# Swapping side chains on a nanobody against a GTP-binding protein

The target is a GTP-binding protein from Gammaproteobacteria.

Target sequence: MPLTHHPLVQEFPEHKDKVHALKTSNNFFHHLMERYESIDKQIYRIESGEEPTSDDYVNRLGKERLQLKDELYQIILTAK

Starting nanobody, numbered sequentially rather than by an antibody scheme: EVQLVESGGGLVQAGGSLRLSCVASGIIDSLNYMAWYRQPPGNERDWVATIYGGSLYYADSVKGRFTVSRDNAKNTLYLQMNSLEPEDTATYYCWDRRRKIWGQGTLVTVSS

Here is the predicted structure of the unmutated complex.
């Protein structure tokens, strides 16, 4: 079934206002968001067949995407 | 087991400087994924600075005044704080992002 992107605001819908605020006020958060979305787009291209790669490589990207999501969530929980 | 111990806090007059240390005890693989936070009295914890993969990030309120550095041989993360203001009064914590552990904190009080 459908291949989808995982935009960060959709992963944290209950925190979307904080995500928007942190994007402009916290340059580390912004950097991590950009890395997350870059990796998400790359996974999408690999899984759609646009960018052939090994299964091991795409699995490592998936783990990094999850790690970035956890890191972003920690900032959301600890930011004022 | 890894523990983080902050030190170097104290009382300082406005305009002064302090250097905080965060010593990681135990086996540690890198000081490249660490952060400093601070908690002003009666307030929530605020982000101060992060080192992430060799890149440094600072809150706007401390940019240009605070500098993060590390000494891997001593397993120590530093926060050099210059031009201190009363608004910098807080308990300062280091955070190990990979292990998700906090230090005990060190109190910095800046008097006018």
């Amino acid at each position: 079934m459908p291949l989808t992107h995982h935009p960060l605001v959709q992963e944290f819908p209950e925190h979307k206002d904080k995500v928007h605020a942190l994007k402009t006020s916290n340059n580390f958060f912004h950097h991590l968001m950009e890395r997350y979305e870059s990796i998400d787009k790359q996974i999408y291209r690999i899984e759609s067949g646009e960018e052939p790669t090994s299964d091991d490589y795409v699995n490592r990207l998936g783990k990094e995407r999850l790690q970035l999501k956890d890191e972003l969530y920690q900032i959301i929980l600890t930011a004022k | 087991e890894v523990q983080l111990v902050e030190s170097g806090g104290g009382l300082v007059q406005a305009g002064g400087s302090l250097r905080l240390s965060c010593v990681a005890s135990g086996i540690i693989d890198s000081l490249n994924y660490m952060a400093w936070y601070r908690q002003p009295p009666g307030n929530e914890r605020d982000w101060v600075a992060t080192i992430y993969g060799g890149s440094l990030y600072y809150a706007d309120s401390v940019k240009g005044r605070f500098t993060v550095s590390r000494d891997n041989a001593k397993n120590t993360l530093y926060l050099q704080m210059n031009s201190l203001e009363p608004e910098d009064t807080a308990t300062y914590y280091c955070w190990d992002r990979r292990r998700k552990i906090w230090g005990q904190g060190t109190l910095v009080t800046v008097s006018s």

All structures here are computed, and every statement about binding is a prediction from a modelled interface, not a measurement.

## Tyrosine 52 to asparagine, tyrosine 57 to phenylalanine, tyrosine 58 to leucine

These three CDR2 tyrosines have no assignable contacts, because the starting nanobody docks nowhere convincingly. The variant is expected to be a stronger binder and becomes the best design so far.

Asn52 rests on target Phe28, Phe57 lies against target Asn27, Phe28 and His31, and the Leu58 backbone hydrogen-bonds to Asn27. Trimming the loop may let it settle around this aromatic patch, though no single swap can be credited.

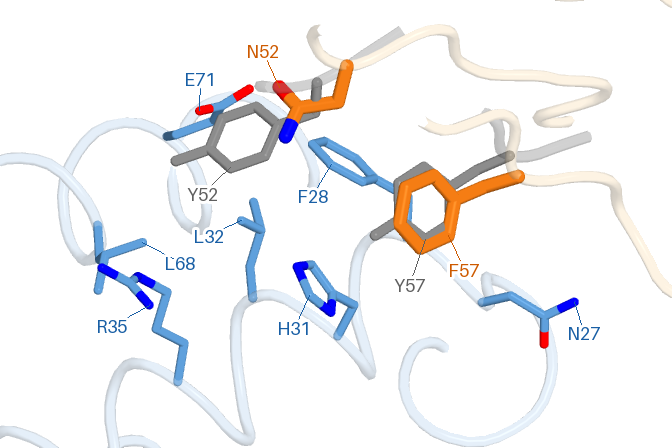
Tyrosine 57 to phenylalanine and tyrosine 52 to asparagine near target Asn27, Phe28 and His31, with old side chains gray, new ones orange and target residues blue. In every panel, a dashed line is a polar contact in that particular model; the discussion ignores those that don't recur across predictions.

## Asparagine 52 to glutamate, arginine 97 to histidine, lysine 100 to leucine

Asn52 touches target Phe28. In CDR3, Arg97 touches the same ring and forms a salt bridge with target Glu71, while Lys100 meets target Gln74.

A much weaker binder is expected, with no reliable docking. Removing two positive charges and adding a negative one probably suits the area around Glu71 poorly.

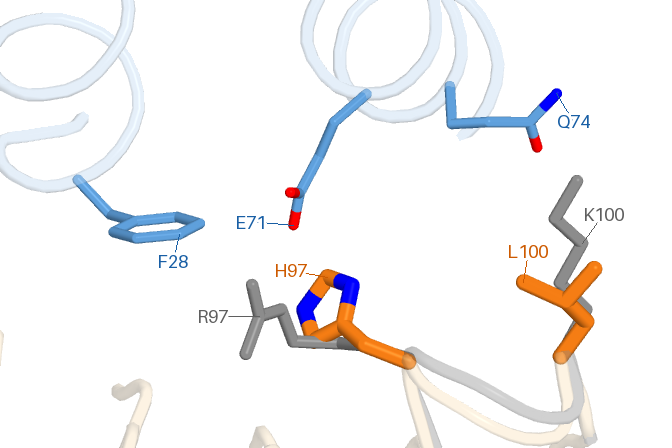
Lysine 100 to leucine and arginine 97 to histidine, overlaid on the earlier pose beside target Phe28, Glu71 and Gln74.

## Threonine 50 to serine, asparagine 52 to lysine, arginine 97 to asparagine

All three outgoing residues contact target Phe28, and Arg97 also pairs with target Glu71. This variant is expected to be a weaker binder, and its placement is uncertain. Shortening residues 50 and 97 may uncover the ring and leave the acid unpaired.

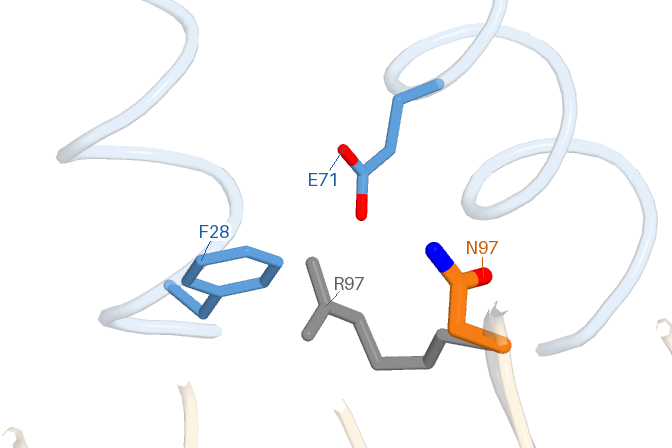
Arginine 97 to asparagine, superposed on the earlier pose with target Phe28 and Glu71.

## Isoleucine 28 to glutamate, arginine 97 to isoleucine

The nanobody's Ile28, in CDR1, makes no lasting contact, whereas Arg97 spans target Phe28 and Glu71. The prediction is a much weaker binder with no settled position. Losing the salt bridge without a replacement is a plausible cause, although the swaps are not separated.

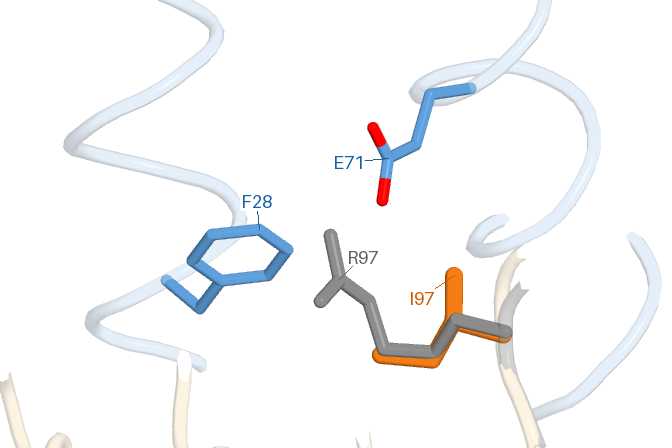
Arginine 97 to isoleucine, placed on the earlier pose near target Phe28 and Glu71.

## Leucine 58 to threonine, alanine 59 to threonine, lysine 100 to threonine

Leu58 bonds through its backbone to target Asn27, Ala59 has no consistent partner, and Lys100 leans on target Gln74.

With three threonines, the nanobody is expected to be a much weaker binder, and it has no dependable pose. Their branching might disturb the CDR2 backbone, or residue 100 may lose its reach.

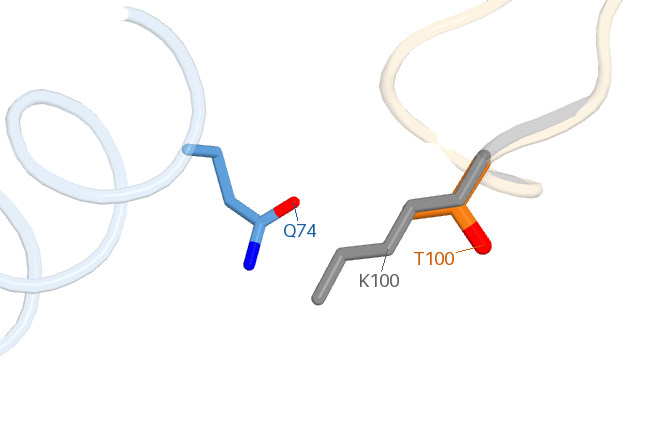
Lysine 100 to threonine, overlaid on the earlier pose beside target Gln74.

## Arginine 97 to isoleucine, arginine 99 to lysine

Arg97 engages target Phe28 and Glu71, while Arg99 holds nothing steadily. This pair is expected to make a much weaker binder, and no clear complex emerges. Since lysine preserves the charge at 99, suspicion falls on leaving Glu71 without a partner.

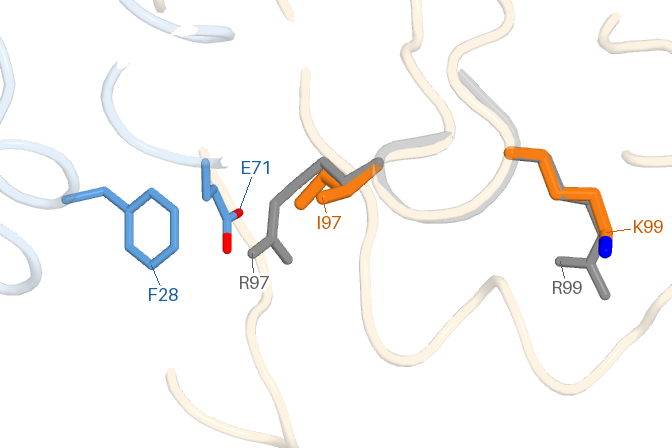
Arginine 97 to isoleucine and arginine 99 to lysine, set on the earlier pose with target Phe28 and Glu71.

## Threonine 50 to valine, asparagine 52 to tyrosine, leucine 58 to tyrosine

Thr50 and Asn52 sit against target Phe28, and Leu58 makes the backbone bond to target Asn27. The result is expected to be a much weaker binder.

Valine removes a hydroxyl and the two tyrosines restore bulk, but without a trustworthy pose the contacts cannot say which matters.

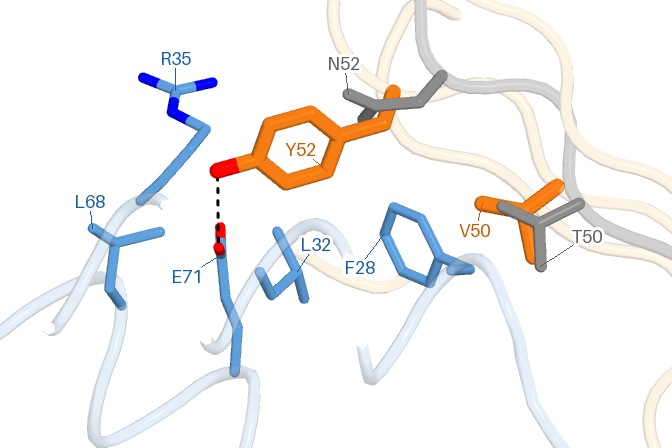
Asparagine 52 to tyrosine and threonine 50 to valine, with target Phe28, Leu32 and Arg35.

## Asparagine 52 to isoleucine, arginine 97 to valine, lysine 100 to tyrosine

Between them, the outgoing side chains touch target Phe28, Glu71 and Gln74. A much weaker binder is predicted, and it cannot be placed with confidence. The replacements are uncharged and largely hydrophobic, probably a poor match for the polar helix bearing Glu71 and Gln74.

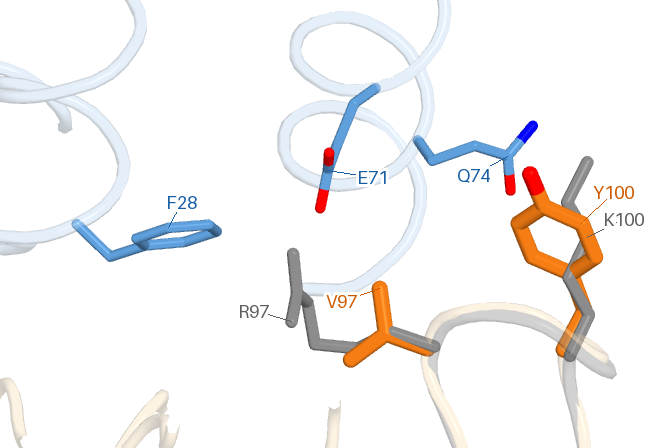
Arginine 97 to valine and lysine 100 to tyrosine, superposed on the earlier pose near target Phe28, Glu71 and Gln74.

## Threonine 50 to leucine, phenylalanine 57 to asparagine, arginine 97 to serine

Each of these residues contacts target Phe28. Phe57 also covers target Asn27 and His31, and Arg97 pairs with target Glu71.

The variant is expected to be a much weaker binder, lacking a defined pose. Giving up an aromatic face and a salt bridge together likely undermines both loops.

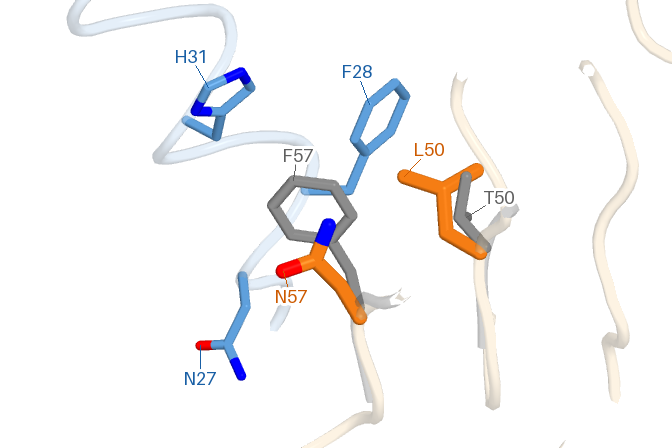
Phenylalanine 57 to asparagine and threonine 50 to leucine, overlaid on the earlier pose with target Asn27, Phe28 and His31.

## Asparagine 52 to tyrosine, leucine 58 to tyrosine, arginine 98 to tyrosine

Asn52 meets target Phe28, the Leu58 backbone bonds to target Asn27, and Arg98 has no regular contact. Here the expectation is a weaker binder, with uncertain docking. Tyrosines at both 52 and 58 again accompany a setback, perhaps through crowding, though other swaps confound both cases.

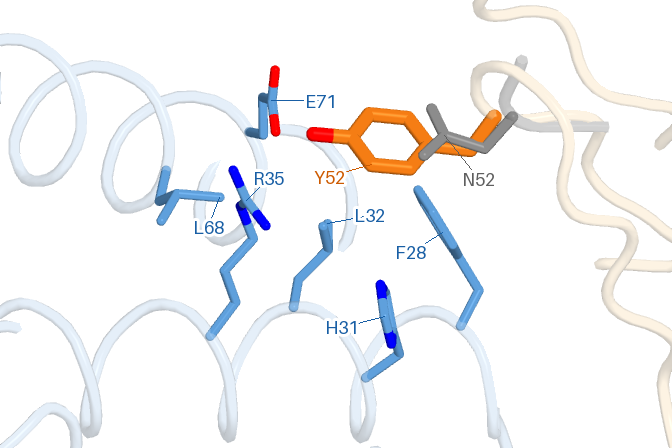
Asparagine 52 to tyrosine, with target Phe28, His31, Leu32 and Arg35.

## Tyrosine 33 to leucine, arginine 97 to isoleucine

Tyr33, in CDR1, has no stable contact, while Arg97 lies on target Phe28 and pairs with target Glu71. This variant is expected to be a much stronger binder, and both swaps join the best design so far.

Leu33 now contacts Phe28 and Glu71, and Ile97 rests against Glu71. The nanobody's Trp95 gains target Gln74, Ile75 and Thr78, while its Trp47 leaves Phe28. In this design Arg98 supplies the salt bridge to Glu71, and Lys100 forms one with target Asp70.

Ile97 fares badly in both variants that retain Tyr33, so the smaller leucine may permit a shift that brings CDR3 onto the helix and gives Glu71 a new partner.

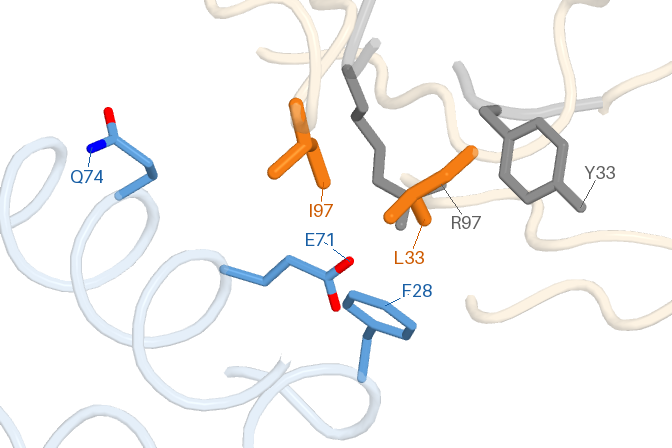
Arginine 97 to isoleucine and tyrosine 33 to leucine, beside target Phe28, Glu71 and Gln74.

## Threonine 50 to serine, asparagine 52 to methionine, arginine 98 to asparagine

Thr50 and Asn52 touch target Phe28, and Arg98 now pairs with target Glu71. The swaps are expected to give a much weaker binder.

Ser50 keeps Phe28, Met52 reaches target Phe28, His31 and Leu32, and Asn98 hydrogen-bonds to target Gln67. The nanobody's Trp47 and Ile97 pick up Phe28, but Trp47 and Phe57 release target Asn27. Extra packing apparently cannot repay the loss of the salt bridge and those Asn27 contacts.

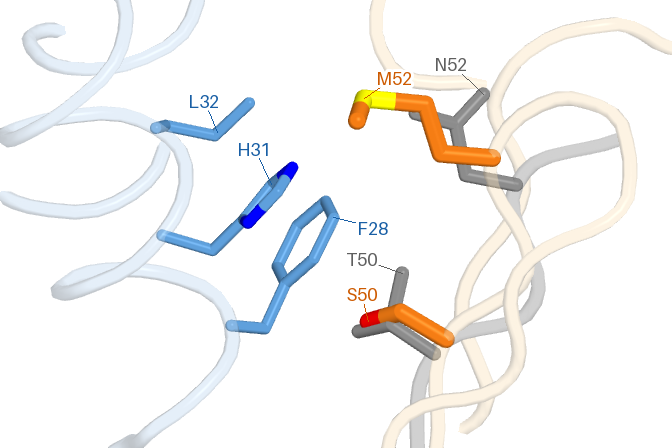
Asparagine 52 to methionine and threonine 50 to serine, near target Phe28, His31 and Leu32.

## Leucine 33 to isoleucine, threonine 50 to glycine

Both residues contact target Phe28, and Leu33 also touches target Glu71. A much weaker binder is expected, without a credible pose. Isoleucine branches closer to the backbone and glycine has no side chain, so either could spoil the fit around the ring.

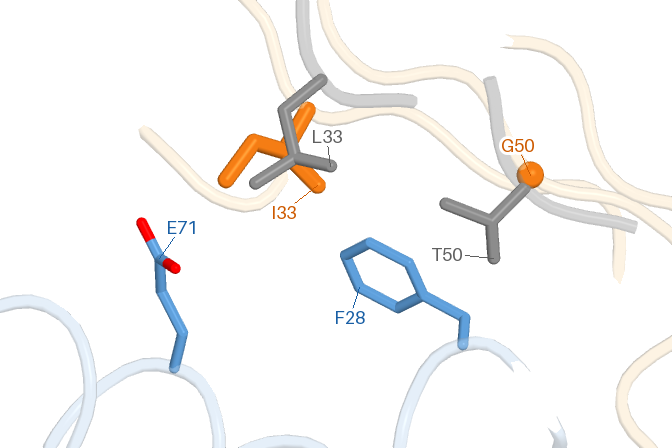
Leucine 33 to isoleucine and threonine 50 to glycine, placed on the earlier pose with target Phe28 and Glu71.

## Phenylalanine 57 to tryptophan, lysine 100 to tyrosine

Phe57 covers target Asn27, Phe28 and His31, while Lys100 pairs with target Asp70 and touches Gln74. The variant is expected to be a much weaker binder and no longer docks reliably. Tryptophan may be too large for the patch, and tyrosine cannot replace the salt bridge.

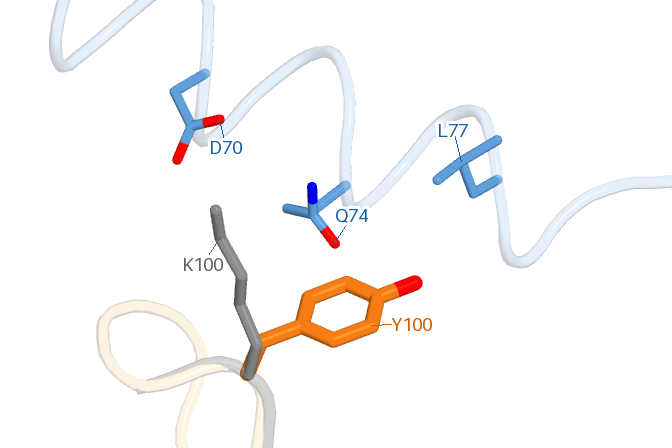
Lysine 100 to tyrosine, superposed on the earlier pose beside target Asp70, Gln74 and Leu77.

## Isoleucine 28 to glutamate, asparagine 52 to tyrosine, glycine 54 to aspartate

Of these nanobody residues, only Asn52 has a persistent contact, with target Phe28. A stronger binder is expected, and all three swaps enter the best design so far.

Tyr52 keeps Phe28 and adds a hydrogen bond to target Arg35. Glu28 and Asp54 make no steady contacts, so the tyrosine is the likeliest contributor, though it is not isolated. Earlier Tyr52 designs carry Tyr33 and Tyr58, suggesting that its value depends on its surroundings.

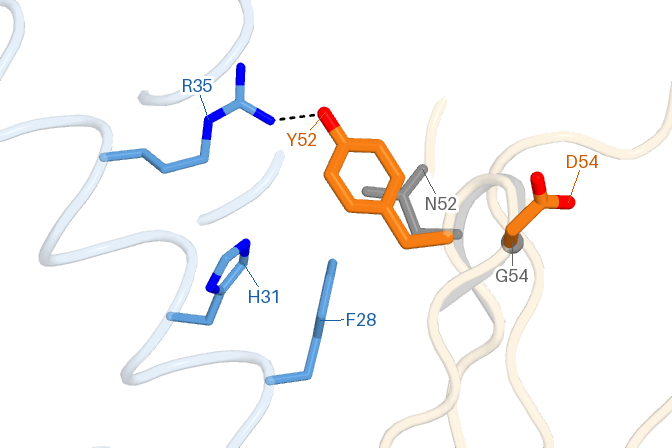
Asparagine 52 to tyrosine and glycine 54 to aspartate, with target Phe28, His31 and Arg35.

## Phenylalanine 57 to tyrosine, lysine 100 to leucine

Phe57 lies across target Asn27, Phe28 and His31, and Lys100 engages target Asp70 and Gln74. This variant is expected to be a weaker binder and is not kept.

Tyr57 retains all three contacts, and Leu100 still touches Gln74, but the Asp70 salt bridge disappears. The nanobody's Glu44 gains a salt bridge to target Lys80, while Leu33 loses target Glu71. The missing charge at 100 seems the simplest explanation, although the added hydroxyl may contribute.

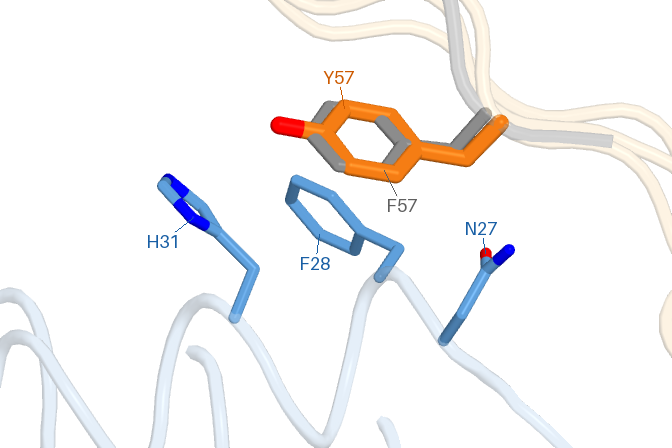
Phenylalanine 57 to tyrosine, beside target Asn27, Phe28 and His31.

## The final design and what the predictions favor

The overall best is the variant that adds Glu28, Tyr52 and Asp54 to the retained Leu33, Phe57, Leu58 and Ile97, returning position 52 to its starting residue. It is expected to be a much stronger binder than the start, though its modelled interface is only moderately certain.

Final sequence: EVQLVESGGGLVQAGGSLRLSCVASGIEDSLNLMAWYRQPPGNERDWVATIYGDSLFLADSVKGRFTVSRDNAKNTLYLQMNSLEPEDTATYYCWDIRRKIWGQGTLVTVSS

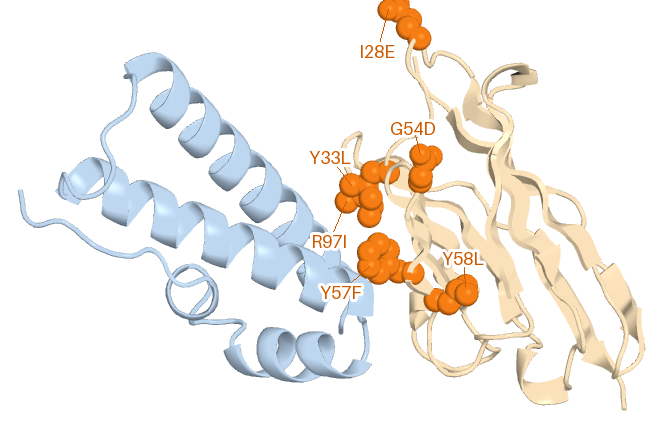
The whole final complex, with the target pale blue, the nanobody pale orange and side chains that differ from the start as orange spheres.

Around target Phe28, the predictions favor close packing from leucine at 33, threonine at 50 and phenylalanine at 57. In that setting, tyrosine at 52 also reaches target Arg35. The Leu58 backbone holds target Asn27, and framework Trp47 covers target Asn26 and Asn27.

Along the target's acidic helix, they favor long positive side chains beside hydrophobic ones. Arg98 pairs with target Glu71 and Lys100 with target Asp70, while Ile97 rests on Glu71 and Trp95 spans target Gln74, Ile75 and Thr78. Framework Tyr37 and Trp102 also meet Thr78, and Glu44 touches target Lys80.

The predictions disfavor combinations that leave the two target acids unpaired, replace Thr50, Phe57 or Leu58, or put isoleucine at 33. Because every swap comes with others, these preferences belong to combinations: Ile97 and Tyr52 each appear in predicted weaker binders as well as in the best design.